Scientist: How can a small protein grip a surface where acidic side chains lie among aromatic rings and exposed backbone? Covering polar groups strips away their water, so they need new partners. Our target is a GnaT family acetyltransferase, and our minibinder meets it with four strands.

Target: MTRSAISLTLRRWQPEGPPSAEALAGLWLRSVRATHDFLDDATIDALHPEVRDQYLHAVALWLAEDEQGRCLGFMGLQACEDGADVAMLFLDPSARGLGVGRRLLDHARALHGRLTVDVNEQNAQAVGFYRHYGFRPTGRSPLDGQGRPYPLLHMALPPSAAA

Starting binder: MLELRRIKIEKEKIKNSSGKEYTKYVIYIYYYDYDEGRDKRLMIIFLVDKEGNIPLILYKNMVIQ

The two are predicted to dock like this:
């Protein structure tokens, strides 16, 4: 059996649910704690209510669900003139290695063509994931989008047809 | 050392899961960066509640070809 044998449904999240914003922020929390050991607990705890109450609602949120309707991950997209920014991409730790992230990015690419992402430079696993998918670095910022001292690597994926 | 080219503003009303309403602004600032010798775009996303508070603001810096 290969990863392509996993049946996934992709759908837009409605804020009324299901899943609730609380459940998705919980997924975010589990994901970040498993992958962002460079963040201290105080930083993660401060971000959690911001994700729940604001971030999830500020972008177009796409869910990846298994056959039982369990959310295995989600992606937030911000459309731009020439593509979209992948503002969020978080997977349940139990679902890593099943191709869920690639499937979400394939969907974003099909919708928007060109994609951009900012990834914490210190998150080597995520940087490797985006590089392997085909994103290439375009720049770096020493502070994150909220001014915290967590450097970001800026990356872009060109439209496949534009090559 | 920057030269402003143009500013584009988009807005949209949104509501979070608890029913709180916001106006989402997306501001694009197009500029030339003389040190890097190229055009760039800063994207600012912020939410404004009906009391005028700004509980979320994000900056995305992008290189334009």
């Amino acid at each position: 059996m290969t990863r392509s044998a996993i049946s996934l449904t992709l759908r837009r999240w409605q804020p009324e649910g299901p899943p609730s914003a609380e459940a998705l922020a919980g997924l975010w929390l589990r994901s970040v704690r498993a992958t962002h050991d460079f963040l201290d607990d105080a930083t993660i705890d401060a971000l959690h209510p911001e994700v729940r109450d604001q971030y999830l609602h500020a972008v177009a949120l796409w869910l990846a669900e298994d056959e039982q309707g369990r959310c295995l991950g989600f992606m937030g997209l911000q459309a731009c003139e020439d593509g979209a920014d992948v503002a969020m991409l978080f997977l349940d730790p139990s679902a890593r290695g099943l191709g869920v992230g690639r499937r979400l990015l394939d969907h974003a690419r099909a919708l928007h063509g060109r994609l951009t992402v900012d990834v914490n430079e210190q998150n080597a696993q995520a940087v490797g994931f985006y590089r392997h998918y085909g994103f290439r670095p375009t720049g770096r910022s020493p502070l994150d989008g909220q001014g915290r001292p967590y450097p970001l690597l800026h990356m872009a994926l060109p439209p496949s047809a534009a090559a | 050392m920057l030269e402003l080219r143009r500013i584009k503003i988009e807005k949209e009303k949104i509501k979070n899961s608890s029913g709180k309403e916001y106006t989402k602004y997306v501001i694009y600032i197009y500029y030339y960066d003389y040190d890097e010798g190229r055009d760039k775009r800063l994207m600012i996303i912020f939410l404004v509640d009906k009391e005028g508070n700004i509980p979320l603001i994000l900056y995305k810096n992008m290189v334009i070809q």

Colleague: Every structure and every effect on binding here comes from computation, with no experiment behind it. Each design modifies the best binder so far, which we call the reference.

Scientist: Binder Ile14, on strand 1, rests against target His57, while Val26, on strand 2, grazes target Gln78. Is binding better with p.Ile14Gln/p.Val26Gln?

Colleague: No, it is predicted to be far worse. No reliable bound arrangement emerges. Both substitutions remove branched, strand-favoring hydrophobic residues, which may unsettle the sheet.

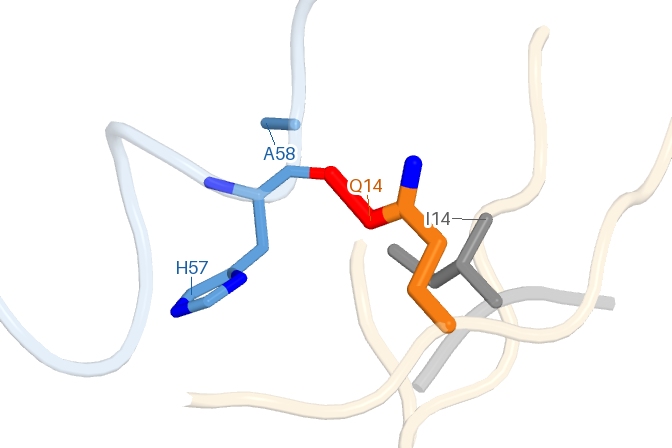
Binder p.Ile14Gln near target His57 and Ala58, with the old side chain gray, the new one orange and target residues blue. Throughout, dashed lines are the polar contacts of just the one model drawn; some don't hold up in repeat predictions, and the text doesn't count them.

Scientist: Binder Tyr22, on strand 2, brushes target Asp53 and Gln54, and Met43, on strand 3, lies against target Gln78. Does p.Tyr22Gln/p.Met43Glu reduce binding?

Colleague: Yes, predicted binding falls sharply. The binder's placement is uncertain, though a new carboxylate near target Asp85 could be repelled.

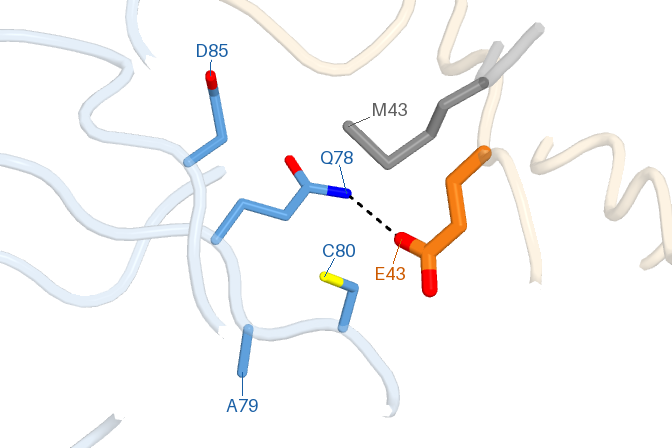
Binder p.Met43Glu beside target Gln78, Cys80 and Asp85.

Scientist: Binder Tyr28, on strand 2, hydrogen-bonds to the backbone of target Ala79; loop residue Ile64 has no lasting partner. Does p.Tyr28Phe/p.Ile64Val bind more tightly than the reference?

Colleague: Yes, it is predicted to, and it becomes the reference. Phe28 packs against target Cys80, Val64 grazes target Asp82, and binder Met43 gains contact with target Asp85. A ring without its hydroxyl may suit the rather nonpolar cysteine, but either substitution could be responsible.

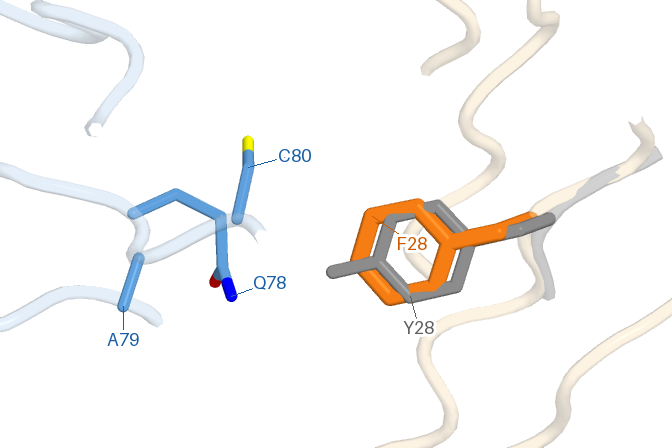
Binder p.Tyr28Phe beside target Gln78, Ala79 and Cys80.

Scientist: On strand 1, binder Ile14 and Asn16 both touch target His57, and Asn16 hydrogen-bonds to the backbone of target Asp53. Which binds more tightly, p.Ile14Tyr/p.Asn16Arg or the reference?

Colleague: The reference, by a wide predicted margin. The variant has no dependable placement; perhaps two larger side chains crowd the target's helix.

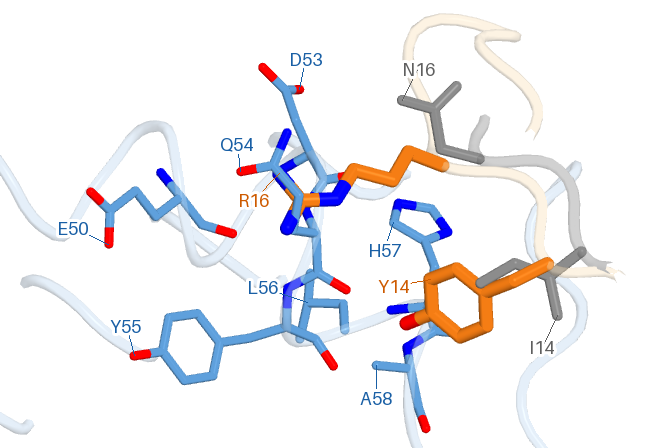
Binder p.Ile14Tyr/p.Asn16Arg, overlaid on the earlier design's pose, near target Asp53 and His57.

Scientist: Binder Met62, on strand 4, contacts target Thr116, while terminal Gln65 has no steady partner. Is binding better with p.Met62His/p.Gln65Asp?

Colleague: Yes, far better in the prediction, and both substitutions carry forward. His62 packs against target Thr116 and His154 and hydrogen-bonds to target Asp118. Asp65 forms a salt bridge with target Arg114, and binder Val64 settles against target Asp82. These gains plausibly outweigh binder Tyr30 losing its hydrogen bond to target Glu81 and binder Arg41 approaching the like-charged Arg114. Neither substitution can take sole credit.

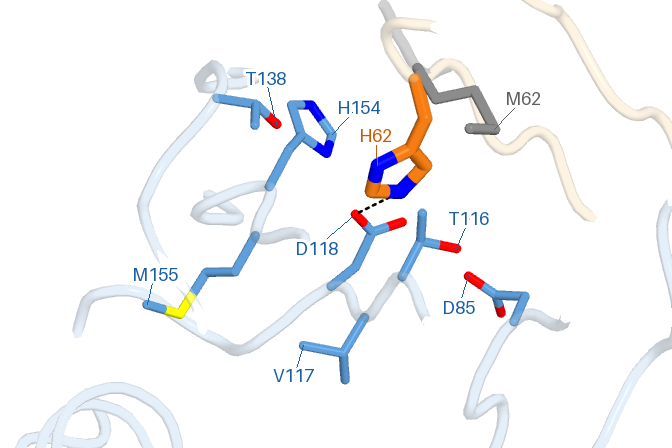
Binder p.Met62His among target Thr116, Asp118 and His154.

Scientist: Binder Phe28 rests on target Cys80, and Ile45, on strand 3, on target Gln78. Does p.Phe28Trp/p.Ile45His reduce binding?

Colleague: Yes, computed binding drops greatly. With no trustworthy complex to inspect, I can only suggest that this patch tolerates extra bulk or polarity poorly.

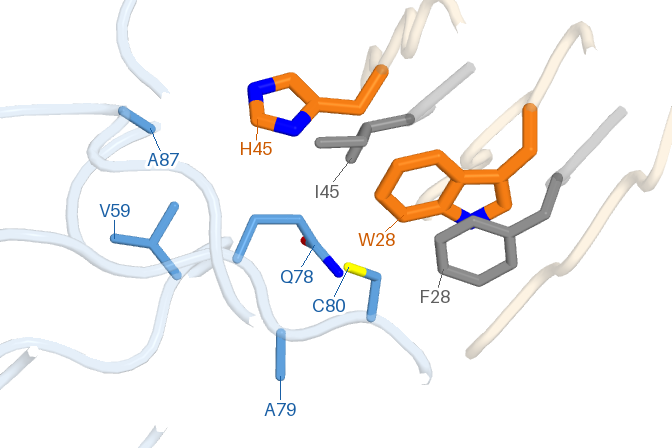
Binder p.Phe28Trp/p.Ile45His near target Gln78, Cys80 and Ala87.

Scientist: Binder Asn16 hydrogen-bonds to the backbone of target Asp53, and His62 to target Asp118. Does p.Asn16Leu/p.His62Trp bind more tightly than the reference?

Colleague: No; predicted binding is much weaker, and the geometry is unresolved. Leucine's side chain cannot hydrogen-bond, and tryptophan may be too large for histidine's place.

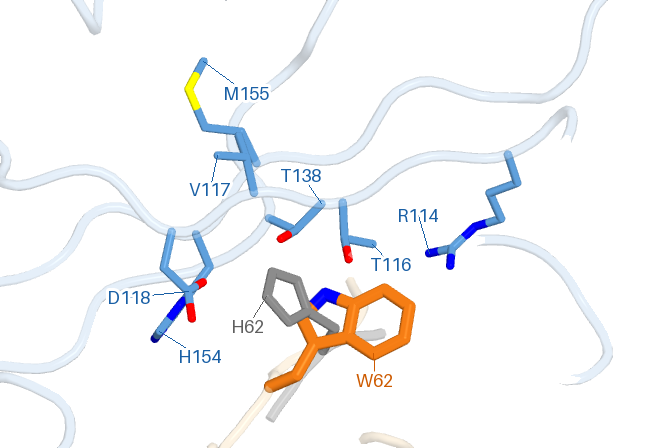
Binder p.His62Trp among target Thr116, Asp118 and His154.

Scientist: Binder loop residue Lys50 has no regular target contact, whereas His62 meets target Thr116, Asp118 and His154. Which binds more tightly, p.Lys50Pro/p.His62Gln or the reference?

Colleague: The prediction strongly favors the reference. Gln62 hydrogen-bonds to target Asp85 and Thr116 but gives up target Asp118 and His154. Losing the ring's contacts may be the cost, although Pro50, still without a partner, could distort its loop.

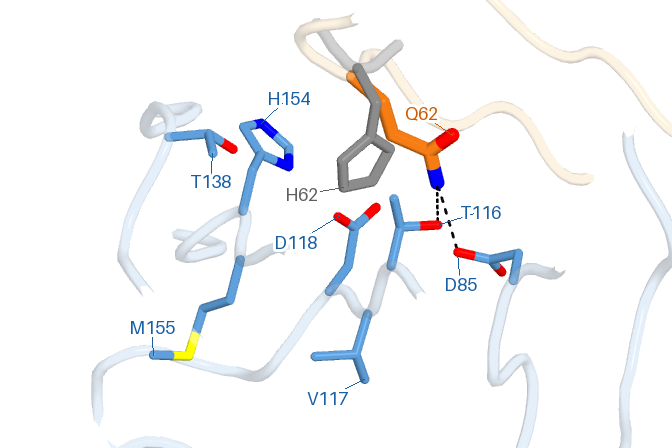
Binder p.His62Gln among target Asp85, Thr116, Asp118 and His154.

Scientist: Binder Asn16 engages target Asp53 and His57. Lys24, on strand 2, hydrogen-bonds to target Gln78 and the backbone of target Ala58. Is binding better with p.Asn16Tyr/p.Lys24Phe?

Colleague: No, it is modelled as far worse. No convincing complex appears, possibly because bulky rings cannot reproduce those hydrogen bonds to the target's backbone.

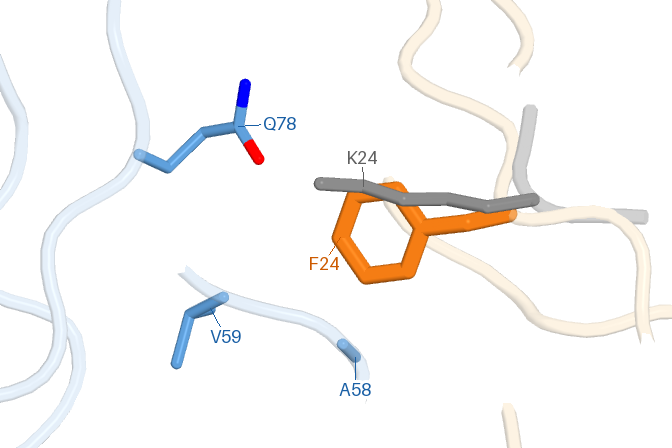
Binder p.Lys24Phe, overlaid on the earlier design's pose, near target Ala58, Val59 and Gln78.

Scientist: Does p.Asn16Tyr/p.His62Ser, which replaces the binder's hydrogen-bond partners for target Asp53 and Asp118, reduce binding?

Colleague: Yes, a large reduction is predicted. The new contacts are uncertain, but serine is probably too short to span histidine's partners, and tyrosine may fit asparagine's place poorly.

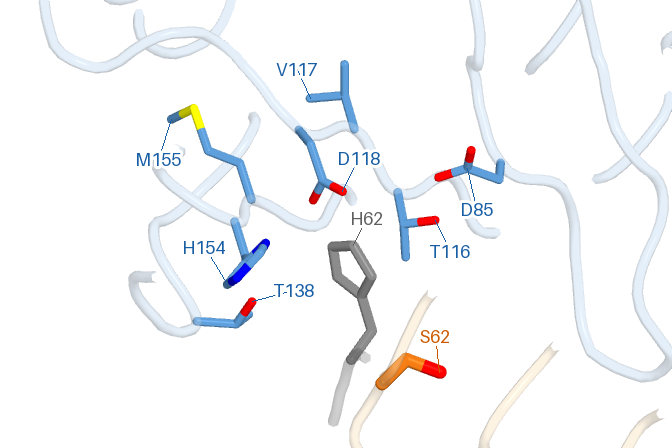
Binder p.His62Ser among target Thr116, Asp118 and His154.

Scientist: Binder Tyr30, on strand 2, now only skims target Glu81, while His62 holds target Thr116, Asp118 and His154. Does p.Tyr30Arg/p.His62Gln bind more tightly than the reference?

Colleague: No; computed binding is far weaker. Arg30 forms a salt bridge with target Glu81, but binder Lys8 loses its own, so this may be merely an exchange. Gln62 retains only target Thr116, again suggesting that glutamine cannot stand in for the ring.

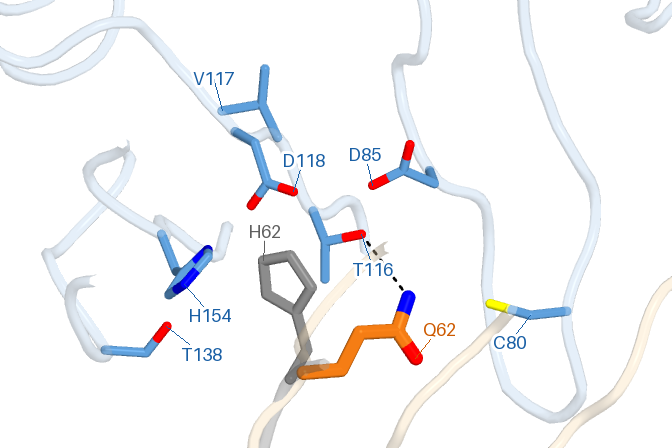
Binder p.His62Gln near target Thr116, Asp118 and His154.

Scientist: Binder Lys24 hydrogen-bonds to target Ala58 and Gln78, and Met43 lies across target Gln78, Cys80 and Asp85. Which binds more tightly, p.Lys24Asp/p.Met43Asn or the reference?

Colleague: The reference is expected to, by far. Asp24 still touches target Ala58 but loses both hydrogen bonds, Asn43 has no stable contact, and binder Ile45 leaves target Gln78. Both replacements probably lack reach, and a carboxylate cannot donate hydrogen bonds as lysine does.

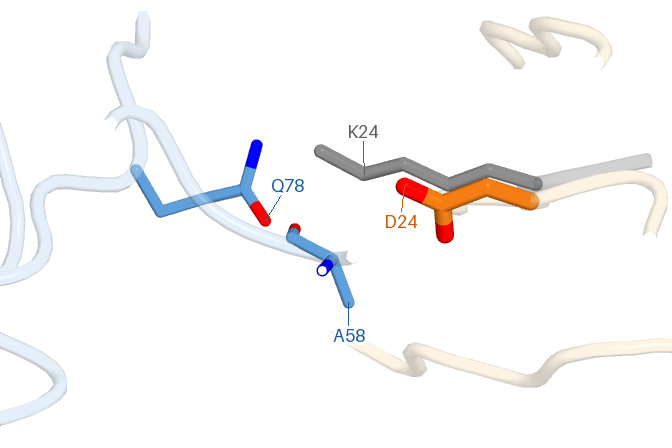
Binder p.Lys24Asp beside target Ala58 and Gln78.

Scientist: Binder Ile14 leans on target His57, and His62 on target Thr116 and His154. Is binding better with p.Ile14Asn/p.His62Arg?

Colleague: No, the prediction is much worse. Arg62 forms salt bridges with target Asp85 and Asp118 but misses target His154, while Asn14 lets go of target His57. Added charge pairing apparently fails to repay the lost packing.

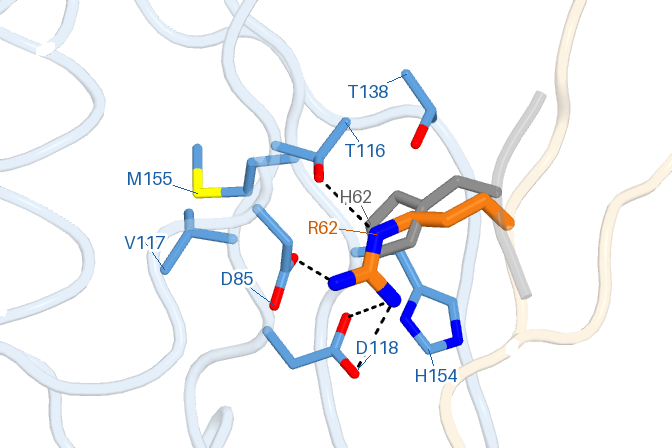
Binder p.His62Arg among target Asp85, Asp118 and His154.

Scientist: Binder Lys8, on strand 1, makes a salt bridge with target Glu81; Leu58, on strand 4, contacts target Tyr55 and Gln146. Does p.Lys8Arg/p.Leu58Ser reduce binding?

Colleague: No, predicted binding holds about level, and the reference stays. Arg8 touches target Glu81 without the salt bridge, and Ser58 loses leucine's contacts. Those interactions may be dispensable, or offset by binder Arg41 gaining packing with target Asp82 and a hydrogen bond to target Thr116.

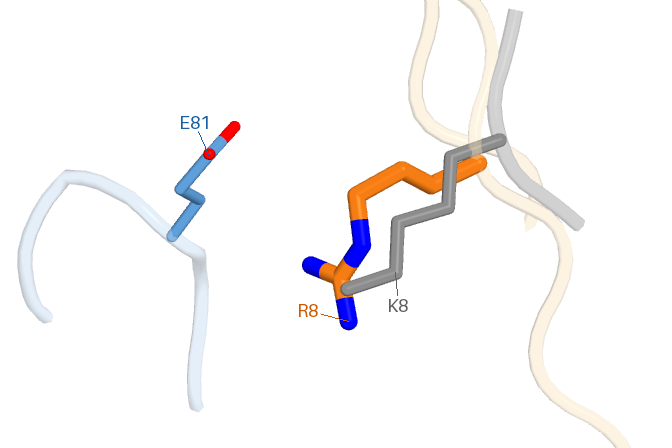
Binder p.Lys8Arg beside target Glu81.

Scientist: On strand 4, binder Lys60 forms salt bridges with target Asp85 and Asp118, and Asn61 just reaches target His154. Does p.Lys60His/p.Asn61His bind more tightly than the reference?

Colleague: No; modelled binding is much weaker. His60 hydrogen-bonds to both aspartates and His61 engages target His154, but binder His62 loses its bond to target Asp118. A mostly neutral histidine probably balances two acids less well than lysine does.

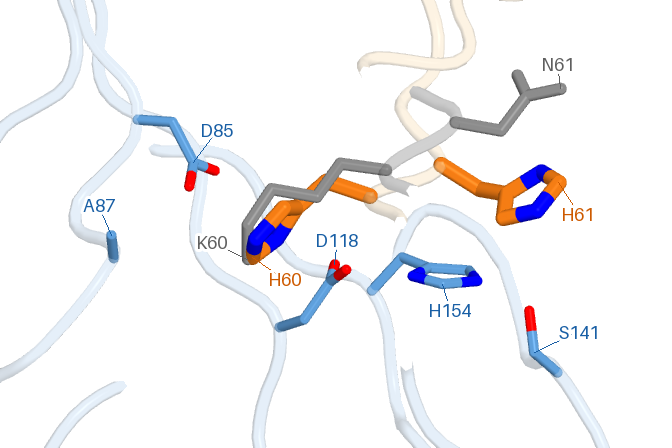
Binder p.Lys60His/p.Asn61His near target Asp85, Asp118 and His154.

Scientist: Binder Val63, on strand 4, touches target Thr138 and hydrogen-bonds through its backbone to target Arg114. Val64 rests on target Asp82. Which binds more tightly, p.Val63Asn/p.Val64His or the reference?

Colleague: The reference, by a large computed margin. Asn63 hydrogen-bonds to the backbone of target Thr138, and His64 to target Asp82. Such bonds compete with water and may not replace the valines' packing and the lost backbone bond.

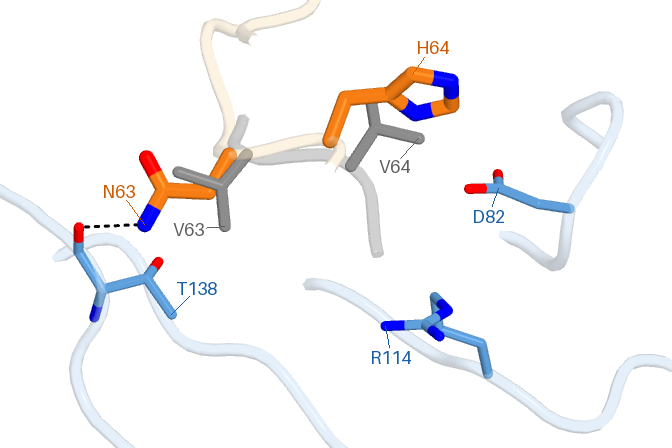
Binder p.Val63Asn/p.Val64His near target Asp82, Arg114 and Thr138.

Scientist: Which design is best overall?

Colleague: The one carrying p.Tyr28Phe/p.Met62His/p.Ile64Val/p.Gln65Asp, which has a confidently modelled interface and far better predicted binding than the start.

Its sequence: MLELRRIKIEKEKIKNSSGKEYTKYVIFIYYYDYDEGRDKRLMIIFLVDKEGNIPLILYKNHVVD

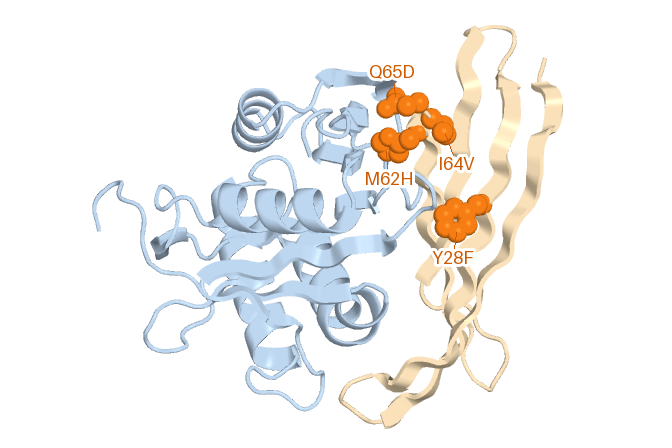
The final complex, with the target pale blue, the binder pale orange and side chains that differ from the start as orange spheres.

Scientist: So what does this target want from a binder?

Colleague: The predictions favor a positive Lys60 at target Asp85 and Asp118, beside a His62 that both packs and hydrogen-bonds. Compact valines follow at binder positions 63 and 64, then an acidic Asp65 facing target Arg114. They also favor hydrophobic Phe28, Met43 and Ile45 over target Gln78 and Cys80, Ile14 against target His57, and the donors Asn16 and Lys24 at the target's backbone. Binder positions 8 and 58 look more forgiving.

Because the substitutions come in pairs, each position's role is an inference. Still, the predictions argue against making that hydrophobic patch polar, swapping the donors for bulky rings, or trading His62 away, even when a new hydrogen bond or salt bridge appears.